Reshaping a nanobody against a lipocalin-like protein

The target, a lipocalin-like domain-containing protein from Dysgonomonas: MKHLSCVLLVVLVISCSSDNENEPEYIDNSLLWGSWYRKDTSVDSTVYIFKTDLCTSEYWETWPTTSKVDSYSWTYKLTKDNIILNDKHERPYKLAGNKLSVFENKSTWIEYTKVE

The starting binder, a nanobody: QVQLQESGGGLVQAGGSLRLSCAASGTTVSRNINGWYRQAPGKEREFVATIRIGGSTYYADSVKGRFTISRDNAKNTVYLQMNSLKPEDTAVYYCAVVVMTGFRTRYWGQGTQVTVSS

Computed backbone of the complex, before any changes:
């Protein structure tokens, strides 16, 4: 369930009260929804699928035929600057048009392309 | 922090053999997809071999039958046994790991030079 209210509720909570709230300011995540693709090498690729509150990573190989080999899912929340997986793992991100970039390993921006 | 260190490269005559090693830290090789890639001067990095978590392997056509990828879980190390080496196998060889925690991330080693003289 995606809500514009994630951003509005966090903003409203901050506006109405500042009592001991230690939560990040979560924002609407609907611009992430869908599938995002990257060809990693000549033999494999990665797809991320964002739904309302779940991100699924799929690993695809071209051998023996193109197929999904593995998948894994996390809960996620979005802040202005980060995707937060399983309430623990922050990853800086950028959205621009049909490109999603995620900063991985504290060193590298990885770019994915929206798939429709 | 995941780190990969290749070793075992060097100069070898055509027809010879080398075994490359990729020692990993910060991740467990048995839980990852491991691979070897190579890059000759002026060329793009190309796939050589991969091994899945369950042990299934796949090889580029140019090395099939001559190269074998394996891993030793106790040493946390991935190997590439290279037999019947040819001058066209000359390249920097990189090991790679796909780690499945958080966002899927591919890590690369710094590479080891293999030179095959005729």
């Amino acid at each position: 369930m995606k809500h514009l209210s994630c951003v509005l509720l966090v903003v409203l909570v901050i506006s109405c009260s500042s009592d001991n709230e230690n939560e990040p300011e979560y924002i609407d995540n609907s611009l992430l929804w869908g599938s995002w693709y990257r060809k990693d090498t000549s033999v494999d690729s990665t797809v991320y699928i964002f739904k309302t509150d779940l991100c699924t990573s799929e690993y695809w190989e071209t051998w023996p035929t193109t197929s999904k080999v593995d998948s894994y899912s996390w809960t996620y929340k979005l802040t202005k600057d980060n995707i937060i997986l399983n309430d623990k793992h922050e990853r800086p991100y950028k959205l621009a048009g049909n490109k999603l970039s995620v900063f991985e390993n504290k060193s590298t921006w990885i770019e994915y392309t929206k798939v429709e | 922090q995941v780190q990969l260190q290749e070793s075992g490269g060097g100069l070898v005559q055509a027809g010879g053999s080398l075994r490359l090693s990729c020692a990993a830290s910060g991740t467990t090789v048995s839980r990852n997809i491991n691979g070897w890639y190579r890059q000759a001067p002026g060329k793009e990095r190309e796939f050589v071999a991969t091994i899945r978590i369950g042990g299934s392997t796949y090889y580029a056509d140019s090395v099939k039958g001559r190269f074998t990828i394996s891993r030793d879980n106790a040493k946390n190390t991935v190997y590439l046994q290279m037999n019947s080496l040819k001058p066209e196998d000359t390249a920097v060889y990189y090991c790679a790991v796909v780690v499945m925690t958080g966002f899927r991330t591919r890590y690369w080693g710094q590479g080891t030079q293999v030179t095959v003289s005729s």

Numbering runs sequentially along each chain, with no antibody scheme. The site spans target strands bearing D44, Y59, E61, D70 and L85, and loops bearing V43, W63 and N105. The binder meets it with its CDR loops and part of its framework. Every structure and binding outcome here is computed, not measured. Each mutant is made from the running best, initially the starting binder.

Q: In CDR2, the binder's R52 forms a salt bridge with target E61, lies against W63 and hydrogen-bonds to its backbone. Tighter or looser binding after R52→K?

A: Looser, by prediction. The mutant cannot be placed reliably on the target, so its contacts are unknown. Keeping the positive charge is apparently not enough.

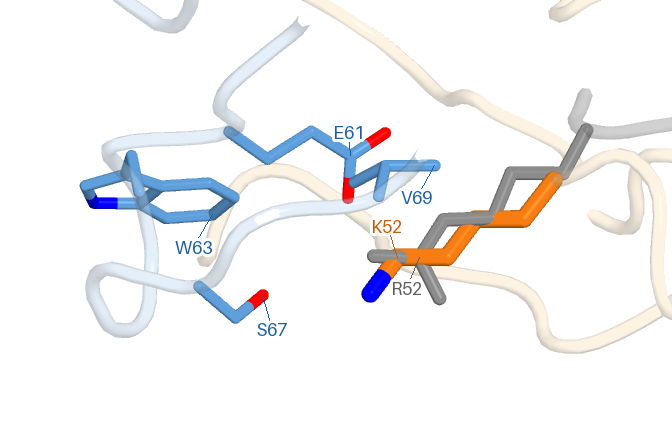
R52→K near target E61 and W63, with the old side chain gray, the new one orange and target residues blue. These views use one predicted model apiece and draw its polar contacts as dashes; the discussion ignores those that don't recur across predictions.

Q: The binder's T57, also in CDR2, only grazes target W63. Does the T57→I mutant bind more tightly than the running best?

A: No; predicted binding is weaker. No dependable arrangement emerges, and so faint an original contact does not explain the loss.

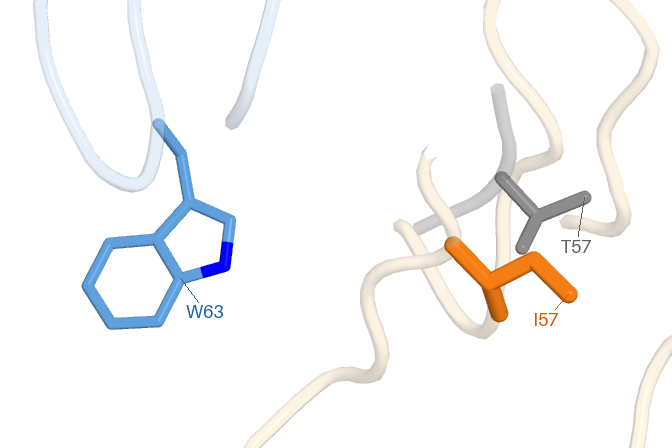
T57→I beside target W63.

Q: R52→G removes the binder side chain that meets target E61 and W63. Does the binder become less sticky?

A: Yes, it is modelled as less sticky, and its position is uncertain. The interface as it stands seems to depend on the arginine.

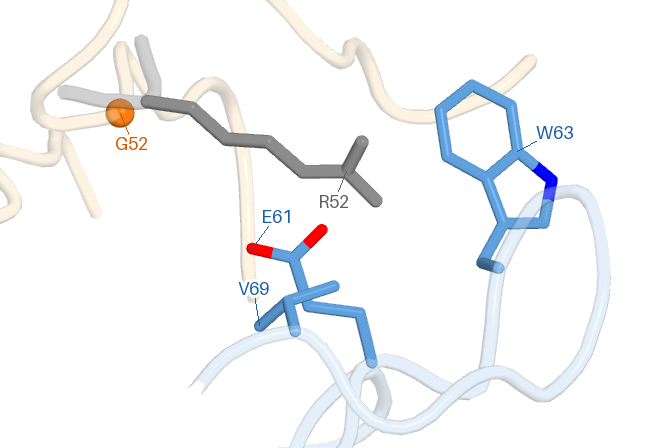
R52→G with target E61, W63 and V69.

Q: The binder's Y58, in CDR2, rests on target V43 and W63. Does Y58→W hurt binding?

A: Yes, it hurts predicted binding. The larger ring may fit poorly against this loop, though there is no trustworthy structure to check.

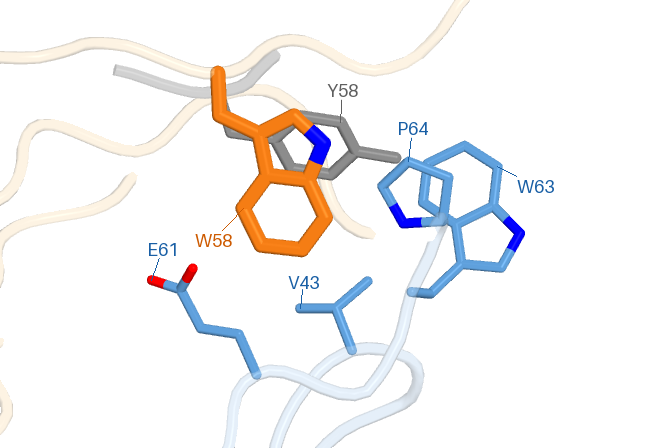
Y58→W near target V43 and W63.

Q: In CDR3, the binder's R106 makes a salt bridge with target D44. True or false: R106→G makes a weaker binder.

A: True, it is predicted to weaken. The mutant finds no convincing placement, plausibly because glycine offers the acidic D44 no countercharge.

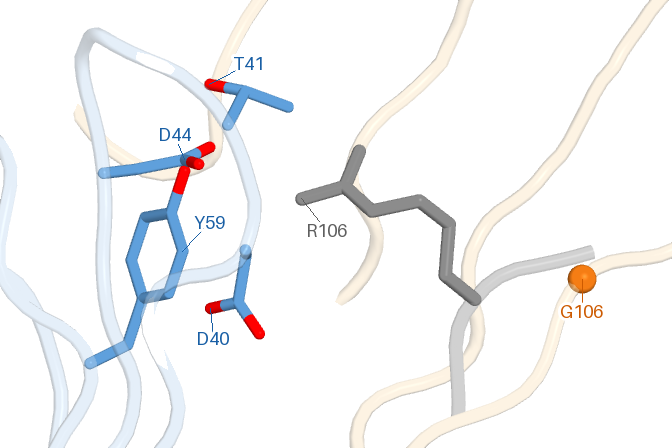
R106→G near target D40, T41 and D44.

Q: The binder's F103, in CDR3, leans on target L85 and R91. Does F103→V undermine what the running best does well?

A: No, it keeps pace in the prediction. Valine touches target W74 instead, so one hydrophobic contact may substitute for another. Without a gain, F103 stays.

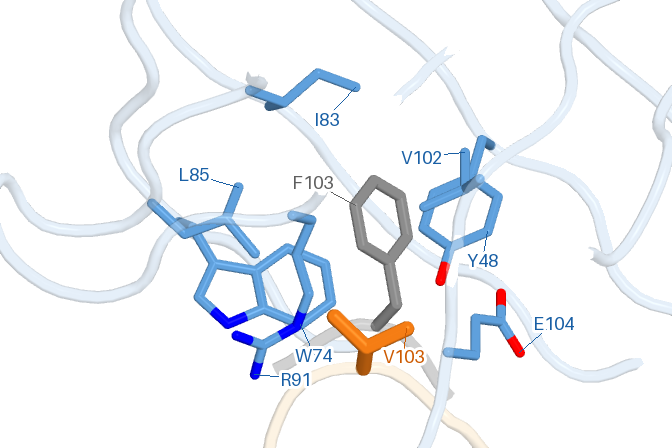
F103→V among target W74, L85 and R91.

Q: R52→Q puts a neutral amide where the binder's arginine meets target E61 and W63. Tighter or looser?

A: Looser, as computed, with no clear way of sitting on the target. Glutamine can hydrogen-bond, but apparently cannot stand in for arginine here.

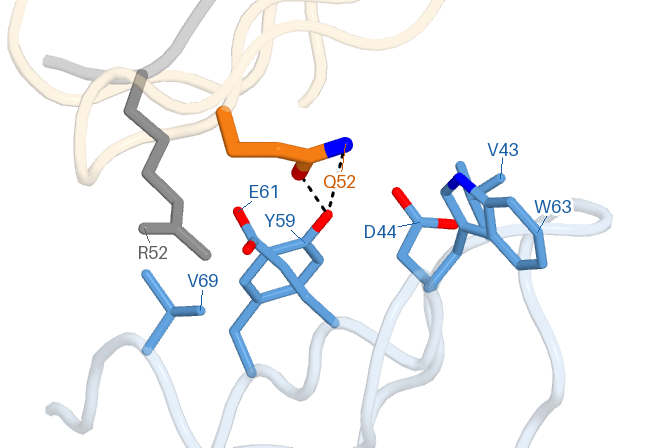
R52→Q near target Y59, E61 and W63.

Q: The binder's R104, in CDR3, lies against target Y59. Does the R104→Y mutant bind more tightly than the running best?

A: Yes, it is predicted to bind far more tightly, and becomes the running best. The tyrosine nestles against target T46, S57, E58 and Y59 and hydrogen-bonds to D70 and the S57 backbone, while its own backbone bonds to target Y48. The binder's G102 also gains a backbone hydrogen bond to target S57. A flat ring with a polar tip probably suits these strands because it covers their surface while satisfying polar groups.

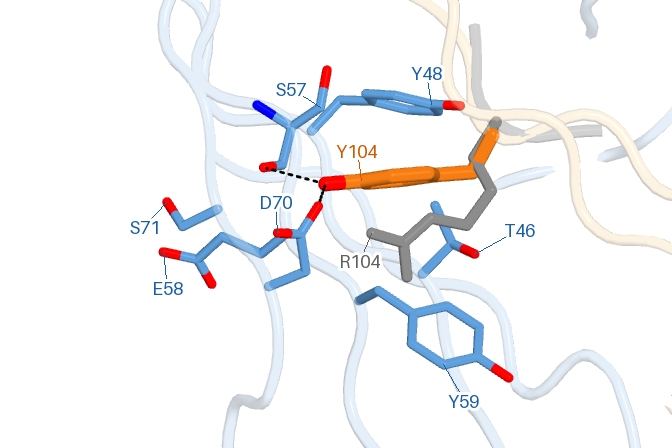
R104→Y among target T46, Y48, S57, Y59 and D70.

Q: The binder's S56, in CDR2, touches target W63. With S56→D, does the binder become less sticky?

A: No, it is modelled as about equally sticky. Aspartate still touches W63, and some CDR3 contacts shift with little net effect. The charge seems tolerated, but the swap is not kept.

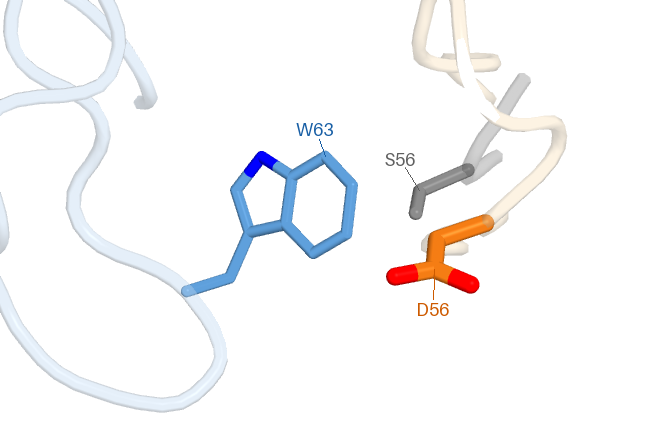
S56→D beside target W63.

Q: The binder's Y104 covers target T46 and S57 through Y59, and hydrogen-bonds to D70. Does Y104→E hurt binding?

A: Yes, predicted binding suffers badly. The glutamate only brushes Y48 and the target's own E104, and binder G102 loses its bond to target S57. Losing the ring likely costs packing, and an acid may be unwelcome near target D70.

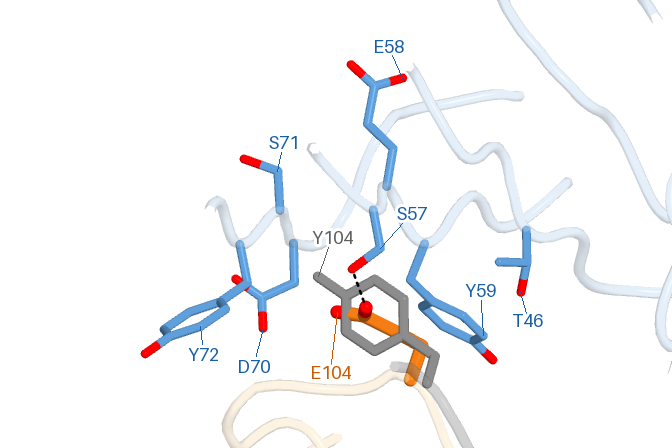
Y104→E near target S57, E58, Y59 and D70.

Q: The binder's G102, in CDR3, hydrogen-bonds through its backbone to target S57. True or false: G102→W makes a weaker binder.

A: True, by prediction. Yet tryptophan keeps that bond, adds one to target W74 and presses against Y72, W74, L85, N86 and H89. Next door, binder F103 loses target I83 and R91, so the added bulk may unsettle the loop.

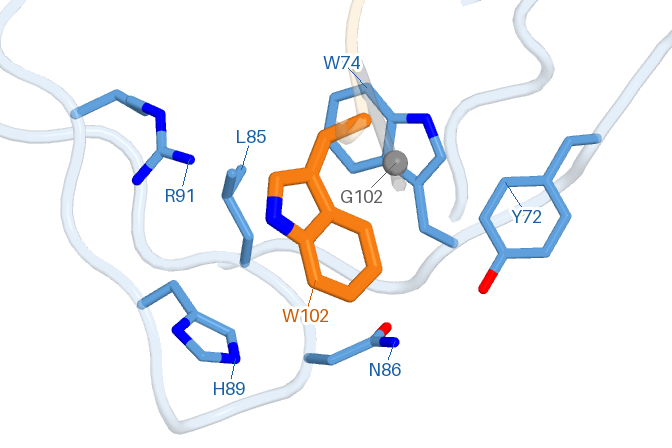
G102→W among target Y72, W74, L85 and H89.

Q: G102→L puts a branched side chain on the same binder residue, whose backbone bonds to target S57. Does it undermine the running best?

A: Yes, computed binding weakens. Leucine meets target W74, L85 and H89, and its backbone bonds to W74 instead of S57, while binder Y104 loses target T46. Again, new contacts seem to come at the neighbors' expense.

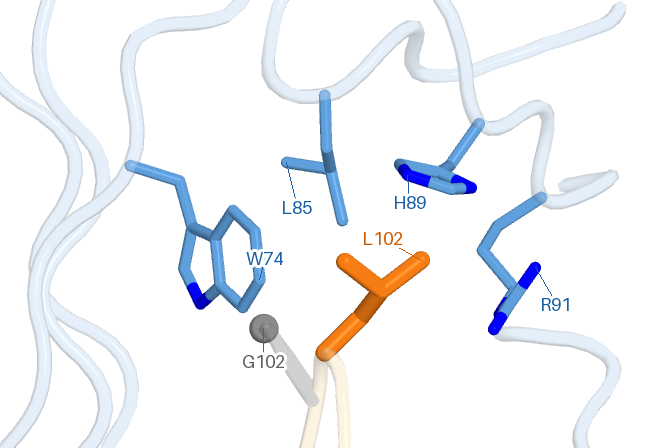
G102→L near target W74, L85 and H89.

Q: The binder's R106 now has a backbone hydrogen bond to target N105 besides its salt bridge with D44. Tighter or looser after R106→Q?

A: Far looser, the prediction says. Glutamine merely skims target D40, T41 and D44, and binder T50 and R52 lose hold of target W63. Since glycine also fares poorly here, the positive charge probably matters.

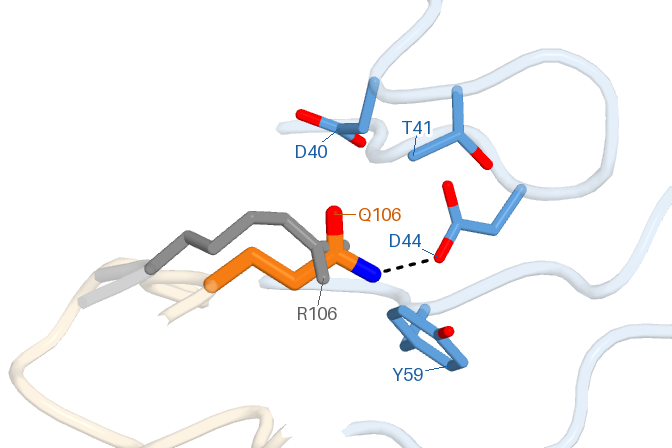
R106→Q near target D40, T41 and D44.

Q: G102→S adds a small polar side chain where the binder's backbone meets target S57. Does this mutant bind more tightly than the running best?

A: No; modelled binding is weaker. The S57 bond survives, but binder F103 loses target I83, and binder Y104 its bond to target Y48. With small and large replacements both losing ground, the loop may need glycine's backbone freedom.

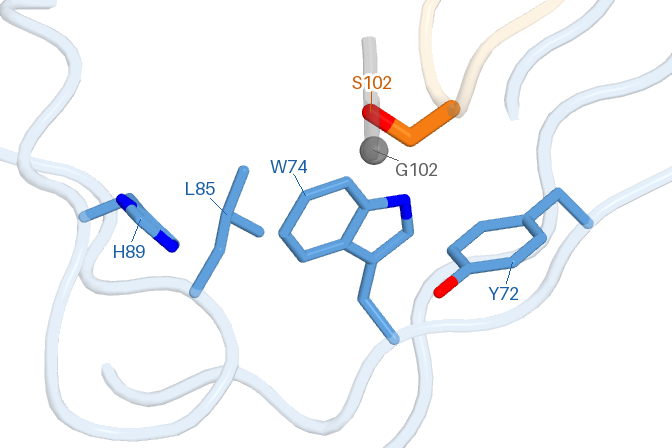
G102→S near target Y72, W74 and L85.

Q: With Y104 in place, the binder's R52 still pairs with target E61 and holds W63. Does R52→K make this binder less sticky?

A: Yes, much less sticky, by prediction. Lysine keeps the salt bridge but loses W63, as do binder T50 and S56. Pairing with E61 does not seem sufficient to make a good fit.

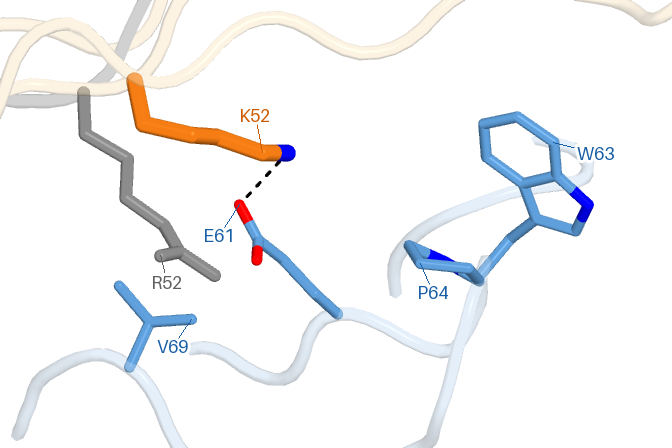
R52→K with target E61, W63 and P64.

Q: The binder's Y104 lies across target T46 and S57 through Y59, with hydrogen bonds to Y48, S57 and D70. Does Y104→W hurt binding?

A: Yes, predicted binding falls sharply. Tryptophan retains much of the packing but loses T46 and the hydrogen bond to D70, and binder G102 lets go of target S57. The site appears to favor tyrosine's particular size and hydroxyl.

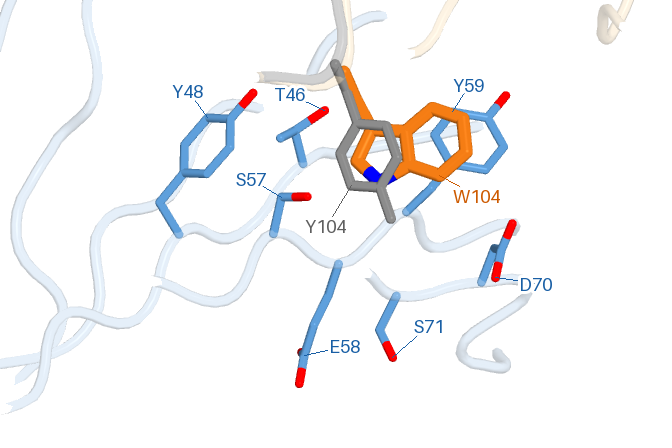
Y104→W among target Y48, S57, Y59 and D70.

Q: The binder's Y107, in CDR3, rests against target N105. True or false: Y107→L makes a weaker binder.

A: True, it is computed to be weaker. Leucine still touches N105, but binder R106 loses its backbone bond to that residue. The ring may help position this end of the loop.

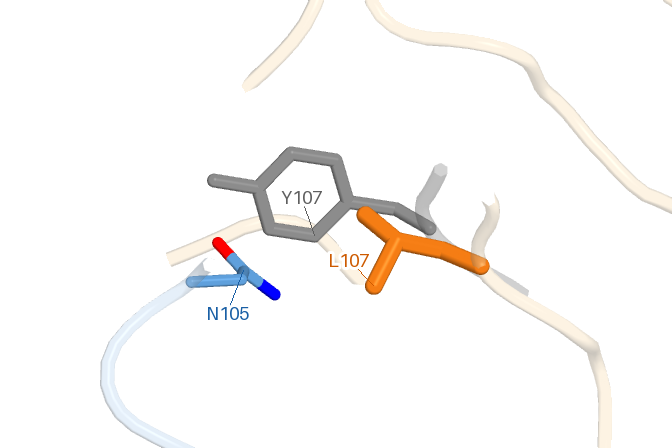
Y107→L beside target N105.

Q: The binder's R52 engages target E61 and W63 in the running best, which carries Y104. Does R52→G undermine what this design does well?

A: No, it builds on it: predicted binding improves, and this becomes the running best. Glycine makes no lasting contact, but binder Y58 trades target W63 for packing and a hydrogen bond with E61, while framework F47 picks up W63. Removing the side chain may allow a rearrangement that lysine, still occupying E61, does not. The same swap weakens the starting design's predicted binding, so Y104 probably supplies the anchoring that makes it affordable.

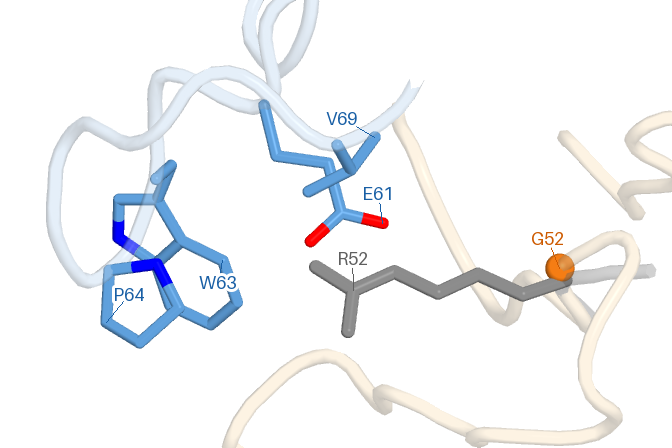
R52→G with target E61, W63 and P64.

Q: The binder's M100, in CDR3, now lies against target Y72. Tighter or looser after M100→L?

A: Looser, as modelled, so methionine stays. Leucine also touches Y72, and the contacts do not explain the difference.

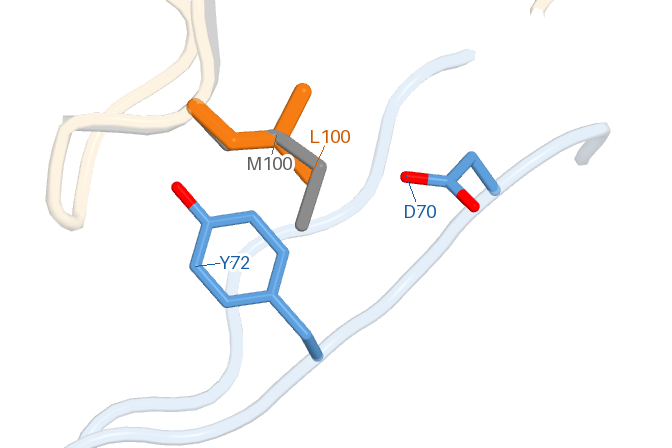
M100→L near target D70 and Y72.

The best design overall carries R104→Y and R52→G. Its interface is confidently modelled, and it is predicted to bind far better than the start.

Its sequence: QVQLQESGGGLVQAGGSLRLSCAASGTTVSRNINGWYRQAPGKEREFVATIGIGGSTYYADSVKGRFTISRDNAKNTVYLQMNSLKPEDTAVYYCAVVVMTGFYTRYWGQGTQVTVSS

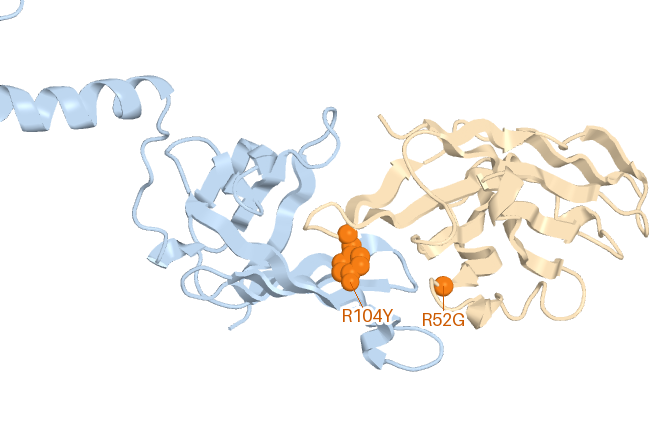
The final complex, with the target pale blue, the binder pale orange and the R52→G and R104→Y positions as orange spheres.

The predictions favor a binder anchored by CDR3. They want tyrosine at 104, covering the target strands around S57 and Y59 and hydrogen-bonding to D70, with glycine at 102 and arginine at 106 opposite target D44. Binder M100 against target Y72 and binder Y107 against target N105 are both preferred to leucine. Position 103 accepts either phenylalanine or valine, at least in the starting design.

In CDR2, the predictions depend on context. Arginine is preferred at 52 before Y104 arrives, and glycine afterward, when binder Y58 meets target E61 and binder F47 covers target V43 and W63. They argue against lysine at 52, an acid or a larger ring at 104, losing the charge at 106, and adding a side chain at 102, even one that touches more of the target.